Interviewer: What chemical problem does this site pose?

Designer: The target is a bacterial winged helix-turn-helix transcriptional regulator, and the binder is a nanobody. The site is mostly helix: greasy leucines and alanines set among arginines and glutamates. A binder has to cover the grease and also answer charges of both signs. Everything we discuss, structures and outcomes alike, is computed by a structural model; it is plausible but not verified by measurement.

Interviewer: Here are the two chains, each numbered sequentially from its first residue.
Target: MVEQSAHLDAVFHALSDPTRRAMLGHLAERERTIGELATPFRMTLAGASKHVRVLERAGLVTRMIRGRTHLCRLQAERLAEADAWLRHYERFWNNSLDILEDLLREDDRKETETKEG
Starting nanobody, our first template: QVQLQESGGGLVQPGGSLRLSCAASGRTLGFNAMGWFRQAPGKGREFVASIIPLFDATDYTDSVKGRFTISRDNAKNTMYLQMNNLKPEDTATYYCARGDSVQGPRRPENYDHWGQGTQVTVSS

Predicted structure:
């Protein structure tokens, strides 16, 4: 529980930046070097590396070494955990709307039955 | 459990436009990749477009770039494919799908929920 909360904090922190989210989108397509990740945003390698470190700390990105090349790879497991956490609370929204809809339908049916009597 | 239903297909002349809808029922679509695929008679299922809303990421097969736009309306729990400048080679059954993760959105084997399909026919 405490460890899962720390993991969620890191994941949501990593996702709070639109550049990091866009980088994850590129990595969803294929593995990329830090240079390849930097190019679409016209940022320095140092800037891209800082973003990648945040993603790595959140467990959303790992590095693969292929010869002398370091490729960044998306790791979806921690993202799936964050999604599952949010889905746990989704029933709060759905239940509230479903309950309201049910109450409105019950009222309509009740009025009809009473009048027809 | 999520269920997907496509709509908006039909017969259109070359150069025309259609907007396909993919309505999800039950649960929200979550973080997972969403995609449009198409299948012409006698051919395999071909990737058309994908969206990962959390990443603000869209992708398109080369033959539809600049003509098709994928989008999502979270309030309506619906994904769309706007198809402009339609060509006869776009004729196919179009399927929407939800991925089992965010990875590999071009690969149909990475999708675990599929709609029933909607027919698009482009002919003069």
């Amino acid at each position: 529980m405490v460890e899962q909360s720390a993991h969620l904090d890191a994941v949501f922190h990593a996702l709070s930046d639109p550049t990091r989210r866009a980088m994850l989108g590129h990595l969803a397509e294929r593995e990329r070097t830090i240079g390849e990740l930097a190019t679409p945003f016209r940022m320095t390698l140092a800037g891209a590396s800082k973003h990648v470190r945040v993603l790595e700390r959140a467990g959303l990105v790992t590095r693969m070494i292929r010869g002398r090349t370091h490729l960044c790879r998306l790791q979806a497991e921690r993202l799936a955990e964050a999604d599952a956490w949010l889905r746990h609370y989704e029933r709060f929204w759905n239940n509230s709307l479903d309950i309201l809809e049910d109450l409105l339908r019950e009222d309509d049916r009740k009025e009809t039955e009473t009048k027809e009597g | 459990q999520v269920q997907l239903q496509e709509s908006g297909g039909g017969l259109v002349q070359p150069g025309g436009s259609l907007r396909l809808s993919c309505a999800a029922s039950g649960r929200t679509l979550g973080f997972n990749a969403m995609g449009w695929f198409r299948q012409a008679p006698g051919k395999g299922r071909e990737f058309v477009a994908s969206i990962i809303p959390l990443f603000d990421a869209t992708d398109y097969t080369d033959s539809v770039k600049g003509r098709f736009t994928i989008s999502r309306d979270n309030a309506k729990n619906t994904m769309y494919l706007q198809m402009n400048n339609l060509k006869p080679e776009d004729t196919a059954t179009y399927y929407c799908a939800r991925g089992d993760s965010v990875q590999g959105p071009r690969r149909p084997e990475n999708y675990d929920h599929w709609g029933q399909g909607t027919q698009v026919t482009v002919s003069s």

Interviewer: The first mutant is N32->H/F55->L/Q103->L. What do the old residues do?

Designer: In CDR1, N32 only grazes the target's D83. In CDR2, F55 lies against R21, L24, G25 and L79. In CDR3, Q103 packs against L74 and A76 and hydrogen-bonds to L74's backbone. The mutant is predicted to bind better, so all three replacements enter the template. The pose shifts: L55 keeps L24 and L79, L103 keeps L74 and A76 without the hydrogen bond, H32 brushes R87, and the binder's R106 now packs on E29. Leucine probably suits the greasy L74 and A76 better than a polar side chain, though the three changes aren't separated.

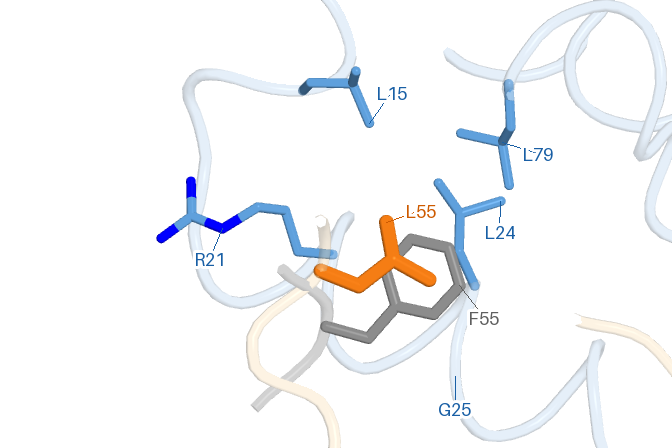
F55->L with the old side chain gray, the new one orange, and target residues L15, R21, L24, G25 and L79 blue. These views use one predicted model apiece and draw its polar contacts as dashes; the text goes by what most predictions agree on, which may be fewer bonds.

Interviewer: Next, three CDR2 replacements: L54->I/A57->S/D59->G.

Designer: L54 lightly touches the target's R21, L79, D83 and L86; A57 skims R21 and G25; D59 sits near E29, acid facing acid. This mutant also ranks higher, and it becomes the template. I54 now packs on D83, S57 still skims G25, and G59 makes no steady contact. Removing a negative charge near E29 may help, but the trial doesn't isolate it.

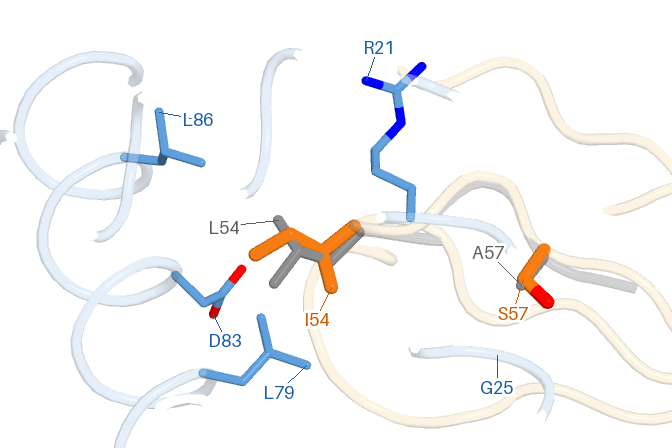
L54->I and A57->S, with target residues R21, G25, L79, D83 and L86.

Interviewer: Now F31->T/I52->M/R106->K, touching CDR1, CDR2 and CDR3.

Designer: F31 packs on the target's L79, A80 and D83. I52 just reaches A28. R106 packs on E29 and forms a salt bridge with it. The mutant ranks far lower, and the template stands. The model finds no placement it trusts, so there are no new contacts to read. Threonine is smaller and less greasy than phenylalanine, which may cost cover over L79; lysine at least keeps the positive charge.

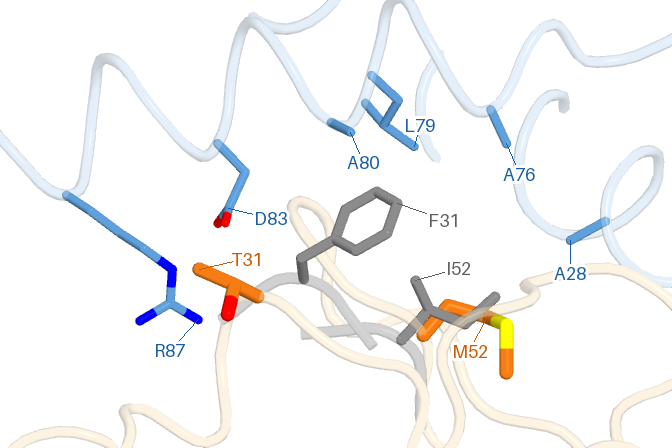
F31->T and I52->M, the mutant laid onto the earlier pose, with target residues A28, A76, L79, A80, D83 and R87.

Interviewer: What about I52->L/I54->E/S57->R, all in CDR2?

Designer: I52 and S57 have only slight contacts, with the target's A28 and G25 respectively, while I54 packs on D83. The mutant is predicted to bind much worse and is dropped. Again no reliable pose emerges. E54 would put a negative charge where the template sits against the acidic D83, a likely source of trouble, though the other two replacements can't be cleared.

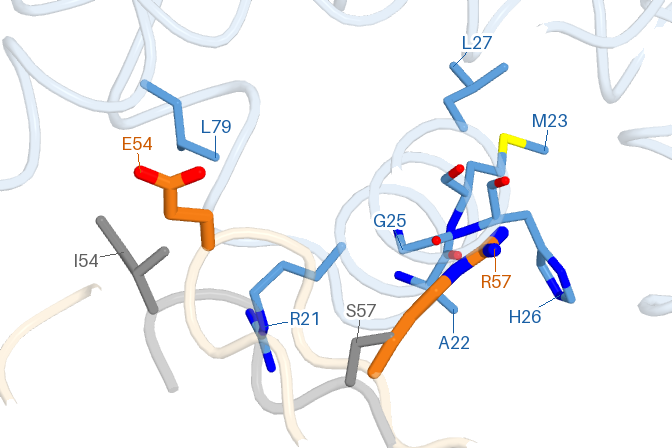
I54->E and S57->R, the mutant laid onto the earlier pose, with target residues R21, A22, M23, G25, H26, L27 and L79.

Interviewer: Then G30->S/A33->P in CDR1.

Designer: G30 brushes the target's D83 and R87; A33 has no steady contact. This one ranks lower, by a clear but not drastic margin, so the template is unchanged. The pose moves: S30 brushes E90, P33 brushes R87, and H32 packs on R87. F31 trades A80 and D83 for L86 and E90, while R106 no longer packs on E29. Weakening that pairing of opposite charges may be part of the cost.

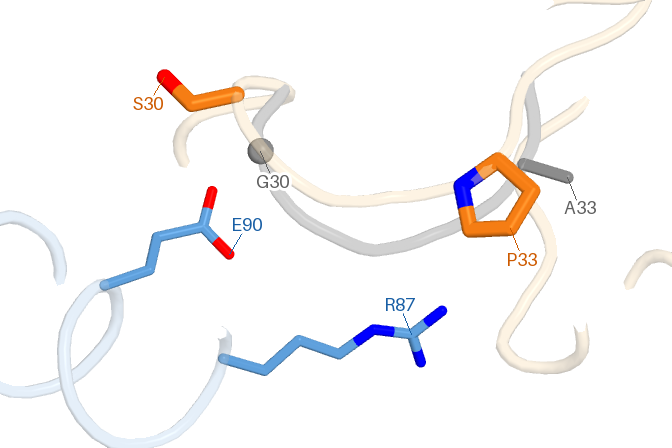
G30->S and A33->P, the old binder laid onto the new pose, with target residues R87 and E90.

Interviewer: And L55->Y/G104->H/R106->G?

Designer: In CDR2, L55 packs on the target's L24 and L79. In CDR3, G104 shares a backbone-to-backbone hydrogen bond with A28, and R106 packs on and salt-bridges E29. The mutant is predicted to bind far worse; nothing carries forward. No dependable pose comes back. Glycine has no side chain to answer E29's charge, so losing R106 is one likely cause among three candidates.

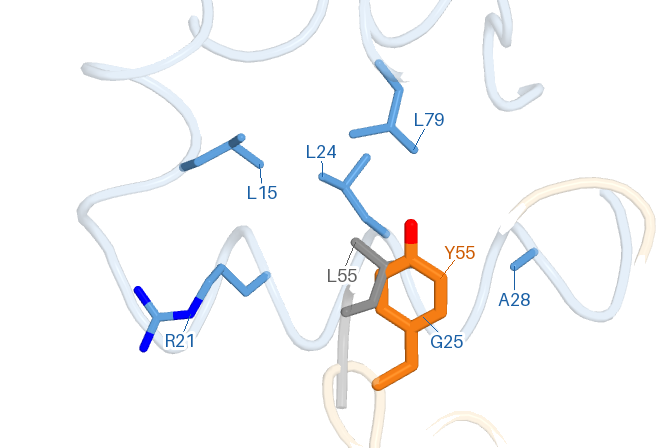
L55->Y, with target residues L15, R21, L24, G25, A28 and L79.

Interviewer: V102->A/G104->T stays within CDR3. What is at stake?

Designer: V102 packs on the target's L79, and G104 holds its backbone hydrogen bond with A28. The mutant falls far down the ranking, leaving the template as it is. The model can't settle the complex. Alanine offers less greasy surface than valine, and threonine adds bulk where glycine has none; either could hurt, and the pair can't be split.

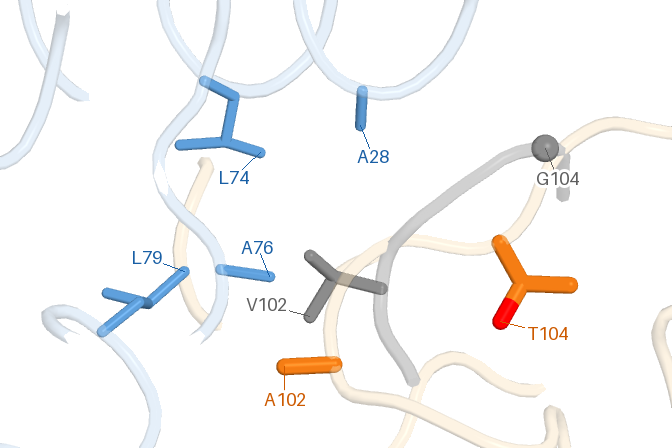
V102->A and G104->T, the mutant laid onto the earlier pose, with target residues A28, L74, A76 and L79.

Interviewer: Back to CDR1, with L29->F/G30->S.

Designer: L29 touches the target's R87 lightly, and G30 does the same to D83 and R87. The mutant ranks higher, and both replacements join the template. Yet neither F29 nor S30 makes a steady contact. The changes appear around them: R27 packs on R87, F31 on L86 and V102 on L74, while F31 gives up A80 and L55 gives up L79. Any benefit is therefore probably indirect, and the contacts don't say how it arises.

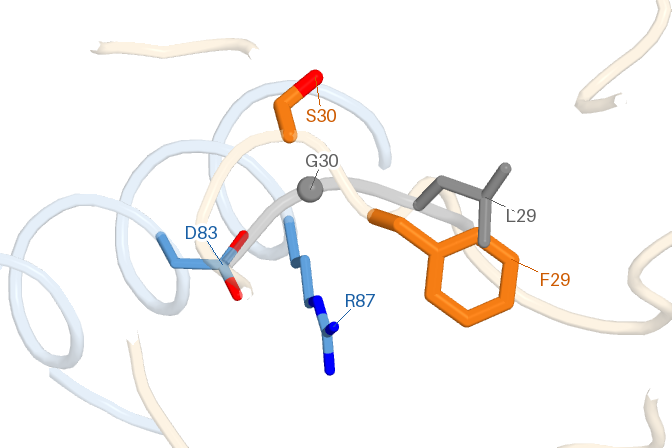
L29->F and G30->S, with target residues D83 and R87.

Interviewer: R27->K/S57->P/G104->Y takes one residue from each loop.

Designer: R27 packs on the target's R87 despite the like charge, and forms a salt bridge with E90. S57 skims G25, and G104 bonds backbone to backbone with A28. The mutant is predicted to bind far worse, so the template holds. It gives no trustworthy pose. Lysine keeps the positive charge, so the large tyrosine in place of glycine looks the likelier problem, without being proven.

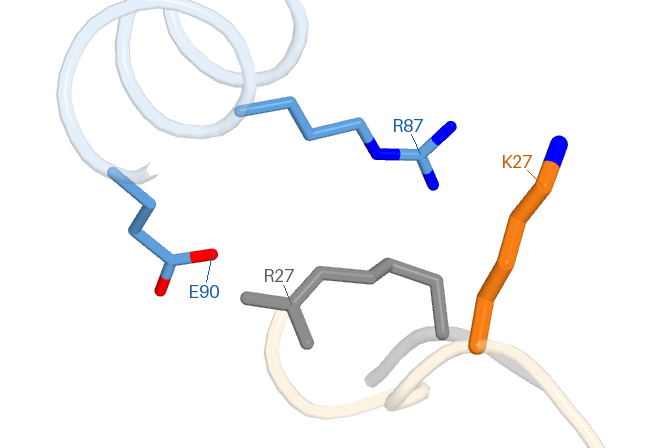
R27->K, the mutant laid onto the earlier pose, with target residues R87 and E90.

Interviewer: Consider I54->P/G104->A, in CDR2 and CDR3.

Designer: I54 now only grazes the target's L15 and R21; G104 keeps its backbone bond to A28. The mutant ranks much lower and is set aside, again without a convincing pose. Alanine is the smallest side chain that can replace glycine, so position 104 may tolerate almost no added bulk. The proline could equally be responsible.

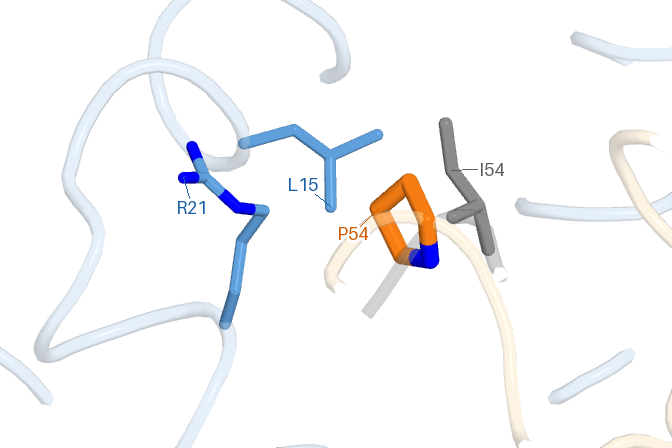
I54->P, the mutant laid onto the earlier pose, with target residues L15 and R21.

Interviewer: R27->Y/L103->F/R106->A removes two arginines and enlarges a leucine.

Designer: R27 salt-bridges the target's E90 and packs on R87, L103 covers L74 and A76, and R106 salt-bridges E29. The mutant is predicted to bind far worse, and the template remains. In a shifted pose, Y27 has no steady contact, F103 moves to L15 and L79, and A106 packs on E29 and makes a backbone hydrogen bond with A28. The binder's K65 picks up a salt bridge with E29, but F31 loses L79, D83 and L86. Giving up two positive charges near glutamates probably matters.

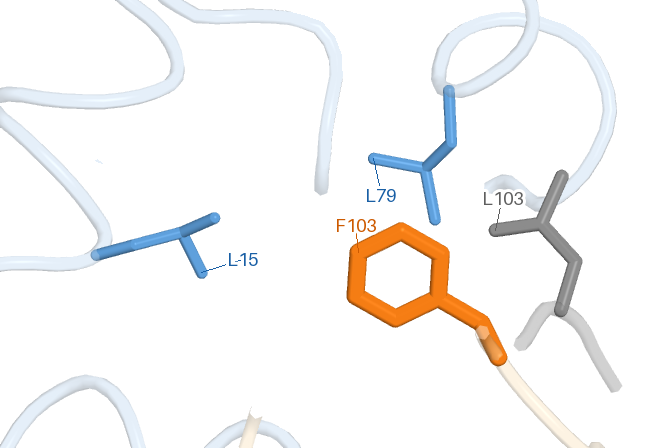
L103->F, the old binder laid onto the new pose, with target residues L15 and L79.

Interviewer: L55->F/S57->V/P105->R?

Designer: L55 packs on the target's L24, S57 skims G25, and P105 in CDR3 packs on A28 and E29. This mutant ranks far lower, with no usable pose, and the template stays. An arginine near E29 has a favorable charge, so charge alone doesn't account for the result, and the contacts don't single out a culprit.

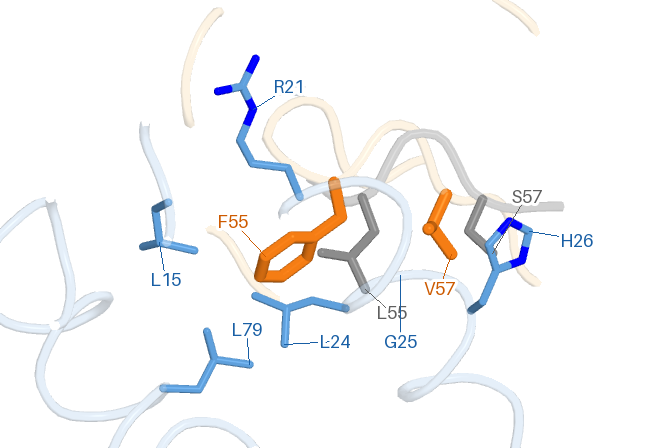
L55->F and S57->V, with target residues L15, R21, L24, G25, H26 and L79.

Interviewer: T28->V/L55->F brings phenylalanine to 55 in different company.

Designer: T28, in CDR1, brushes the target's R87, and L55 packs on L24. The mutant ranks about level with the template, which is kept. V28 loses its light touch, while F55 spreads over L15, R21, L24, L74 and L79. The larger aromatic ring finds more to cover, yet the extra contact brings no predicted gain.

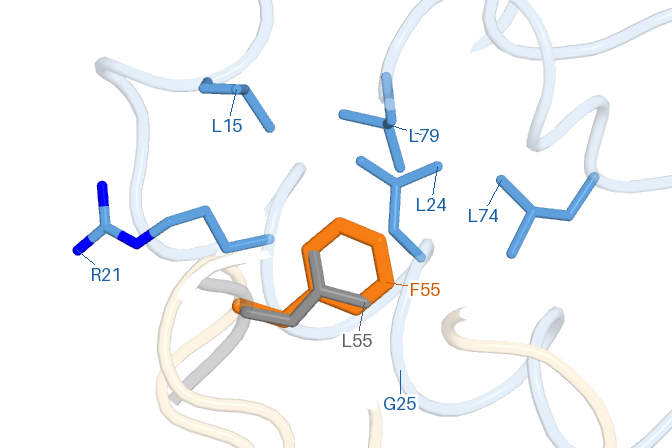
L55->F, with target residues L15, R21, L24, G25, L74 and L79.

Interviewer: And L55->F/G59->D/V102->P?

Designer: L55 packs on the target's L24, G59 touches nothing steadily, and V102 packs on L74 and L79. The mutant is predicted to bind far worse and goes no further. The pose can't be trusted. F55 is tolerated alongside V28, so suspicion shifts to the other two: D59 restores an acid near the acidic E29, and P102 replaces a valine that covers two leucines.

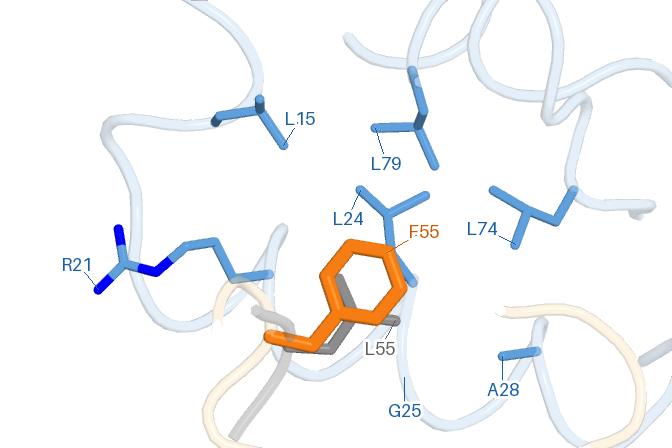
L55->F, with target residues L15, R21, L24, G25, A28, L74 and L79.

Interviewer: T28->Q/I54->M lengthens two side chains.

Designer: Both old contacts are slight: T28 with the target's R87, I54 with L15 and R21. Even so, the mutant drops far below the template, which is retained. The pose shifts, Q28 has no steady contact, and M54 packs on L79. Gaining a greasy contact would seem helpful, so the contacts leave this result unexplained.

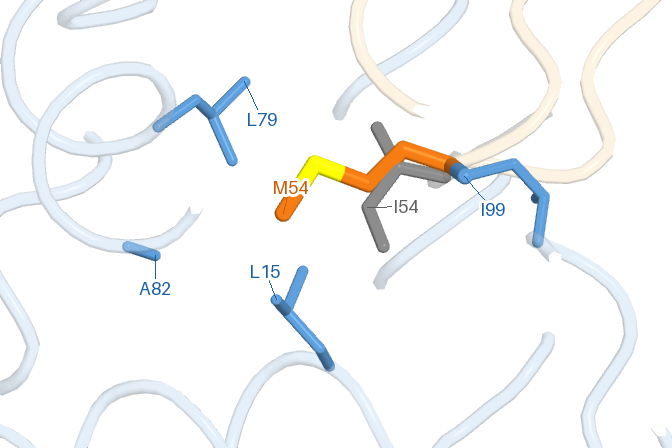
I54->M, the old binder laid onto the new pose, with target residues L15, L79, A82 and I99.

Interviewer: S30->I/G99->A/L103->K?

Designer: S30 in CDR1 and G99 in CDR3 make no steady contact, whereas L103 packs on the target's L74 and A76. The mutant ranks far lower; the template is untouched. I30 and A99 remain without contacts. K103 hydrogen-bonds to L74's backbone but sits near R73, and V102 loses L74. Placing a positive charge near another, in place of a greasy side chain, is the likely fault.

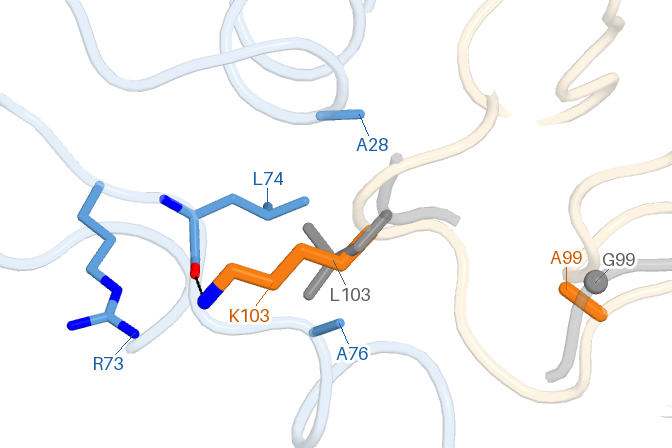
L103->K and G99->A, with target residues A28, R73, L74 and A76.

Interviewer: F31->H/L55->M/S57->Y?

Designer: F31 packs on the target's L79, D83 and L86, L55 on L24, and S57 grazes G25. The mutant is predicted to bind far worse, and the template stands. H31 gains a hydrogen bond to D83 but loses L86; M55 keeps L24; Y57 packs on G25 and E29 and hydrogen-bonds to E29. R27 no longer packs on R87. Histidine is more polar than phenylalanine, so it probably covers the leucines less well.

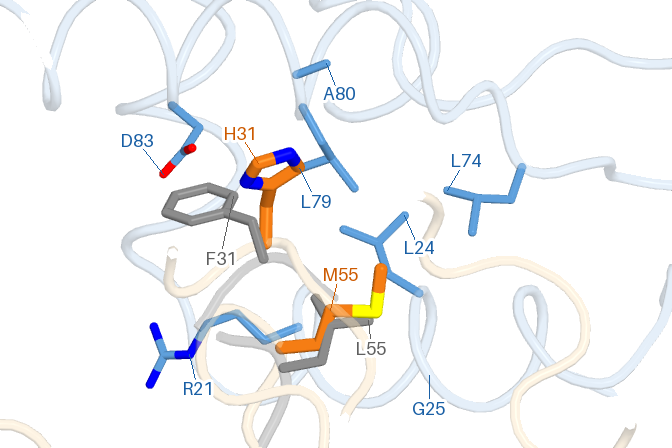
F31->H and L55->M, with target residues R21, L24, G25, L74, L79, A80 and D83.

Interviewer: R27->Q/I54->L/S57->M?

Designer: R27 packs on the target's R87 and salt-bridges E90; I54 grazes L15 and R21; S57 skims G25. The mutant ranks far lower and is not adopted. Q27 hydrogen-bonds to R87 and packs on it, L54 touches what I54 did, and M57 packs on G25. P105 loses A28, and R106 loses E29. Neutral glutamine can't replace the salt bridge with E90, a likely part of the loss.

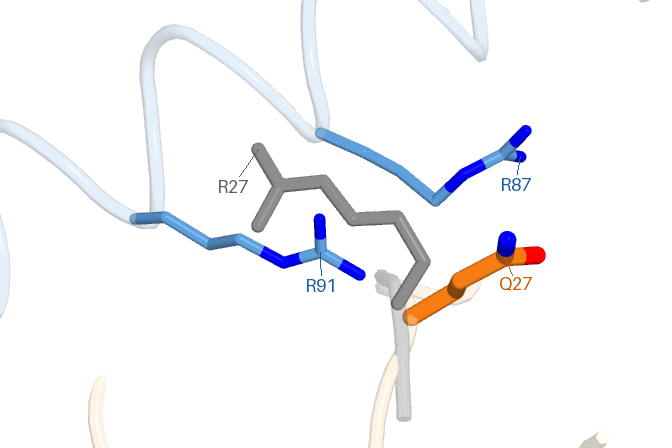
R27->Q, the old binder laid onto the new pose, with target residues R87 and R91.

Interviewer: Where does the template end up?

Designer: It carries L29->F/G30->S/N32->H/L54->I/F55->L/A57->S/D59->G/Q103->L, and is predicted to bind far better than the starting nanobody, with moderate confidence in its interface.
Final nanobody: QVQLQESGGGLVQPGGSLRLSCAASGRTFSFHAMGWFRQAPGKGREFVASIIPILDSTGYTDSVKGRFTISRDNAKNTMYLQMNNLKPEDTATYYCARGDSVLGPRRPENYDHWGQGTQVTVSS

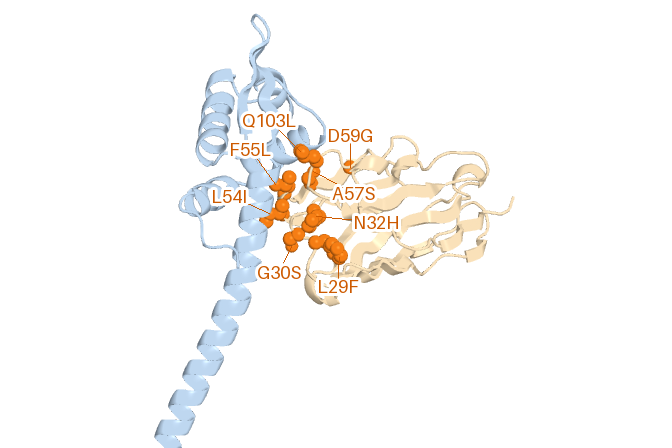
The whole final complex, target pale blue and nanobody pale orange, with side chains that differ from the start as orange spheres.

Interviewer: So what does this target want from a binder?

Designer: The predictions favor greasy cover flanked by positive charge. On the binder, F31 covers the target's L79 and L86, V102 covers L74 and L79, and L103 covers L74 and A76; every mutant that changes F31 or V102, or replaces L103, ranks far lower. Position 55 wants a greasy side chain: leucine and phenylalanine look about equal. R27 and R106 answer E90 and E29, and even lysine at either position appears only in failing mutants. G104 seems best left as glycine, since alanine, threonine, histidine and tyrosine all coincide with large predicted losses. Isoleucine looks safest at 54, although its contacts are too slight to say why. What to avoid is an acid near D83 or E29, a positive charge near R73, and added bulk at 104. Most of these replacements arrive in groups, so each lesson is a strong hint rather than an isolated effect.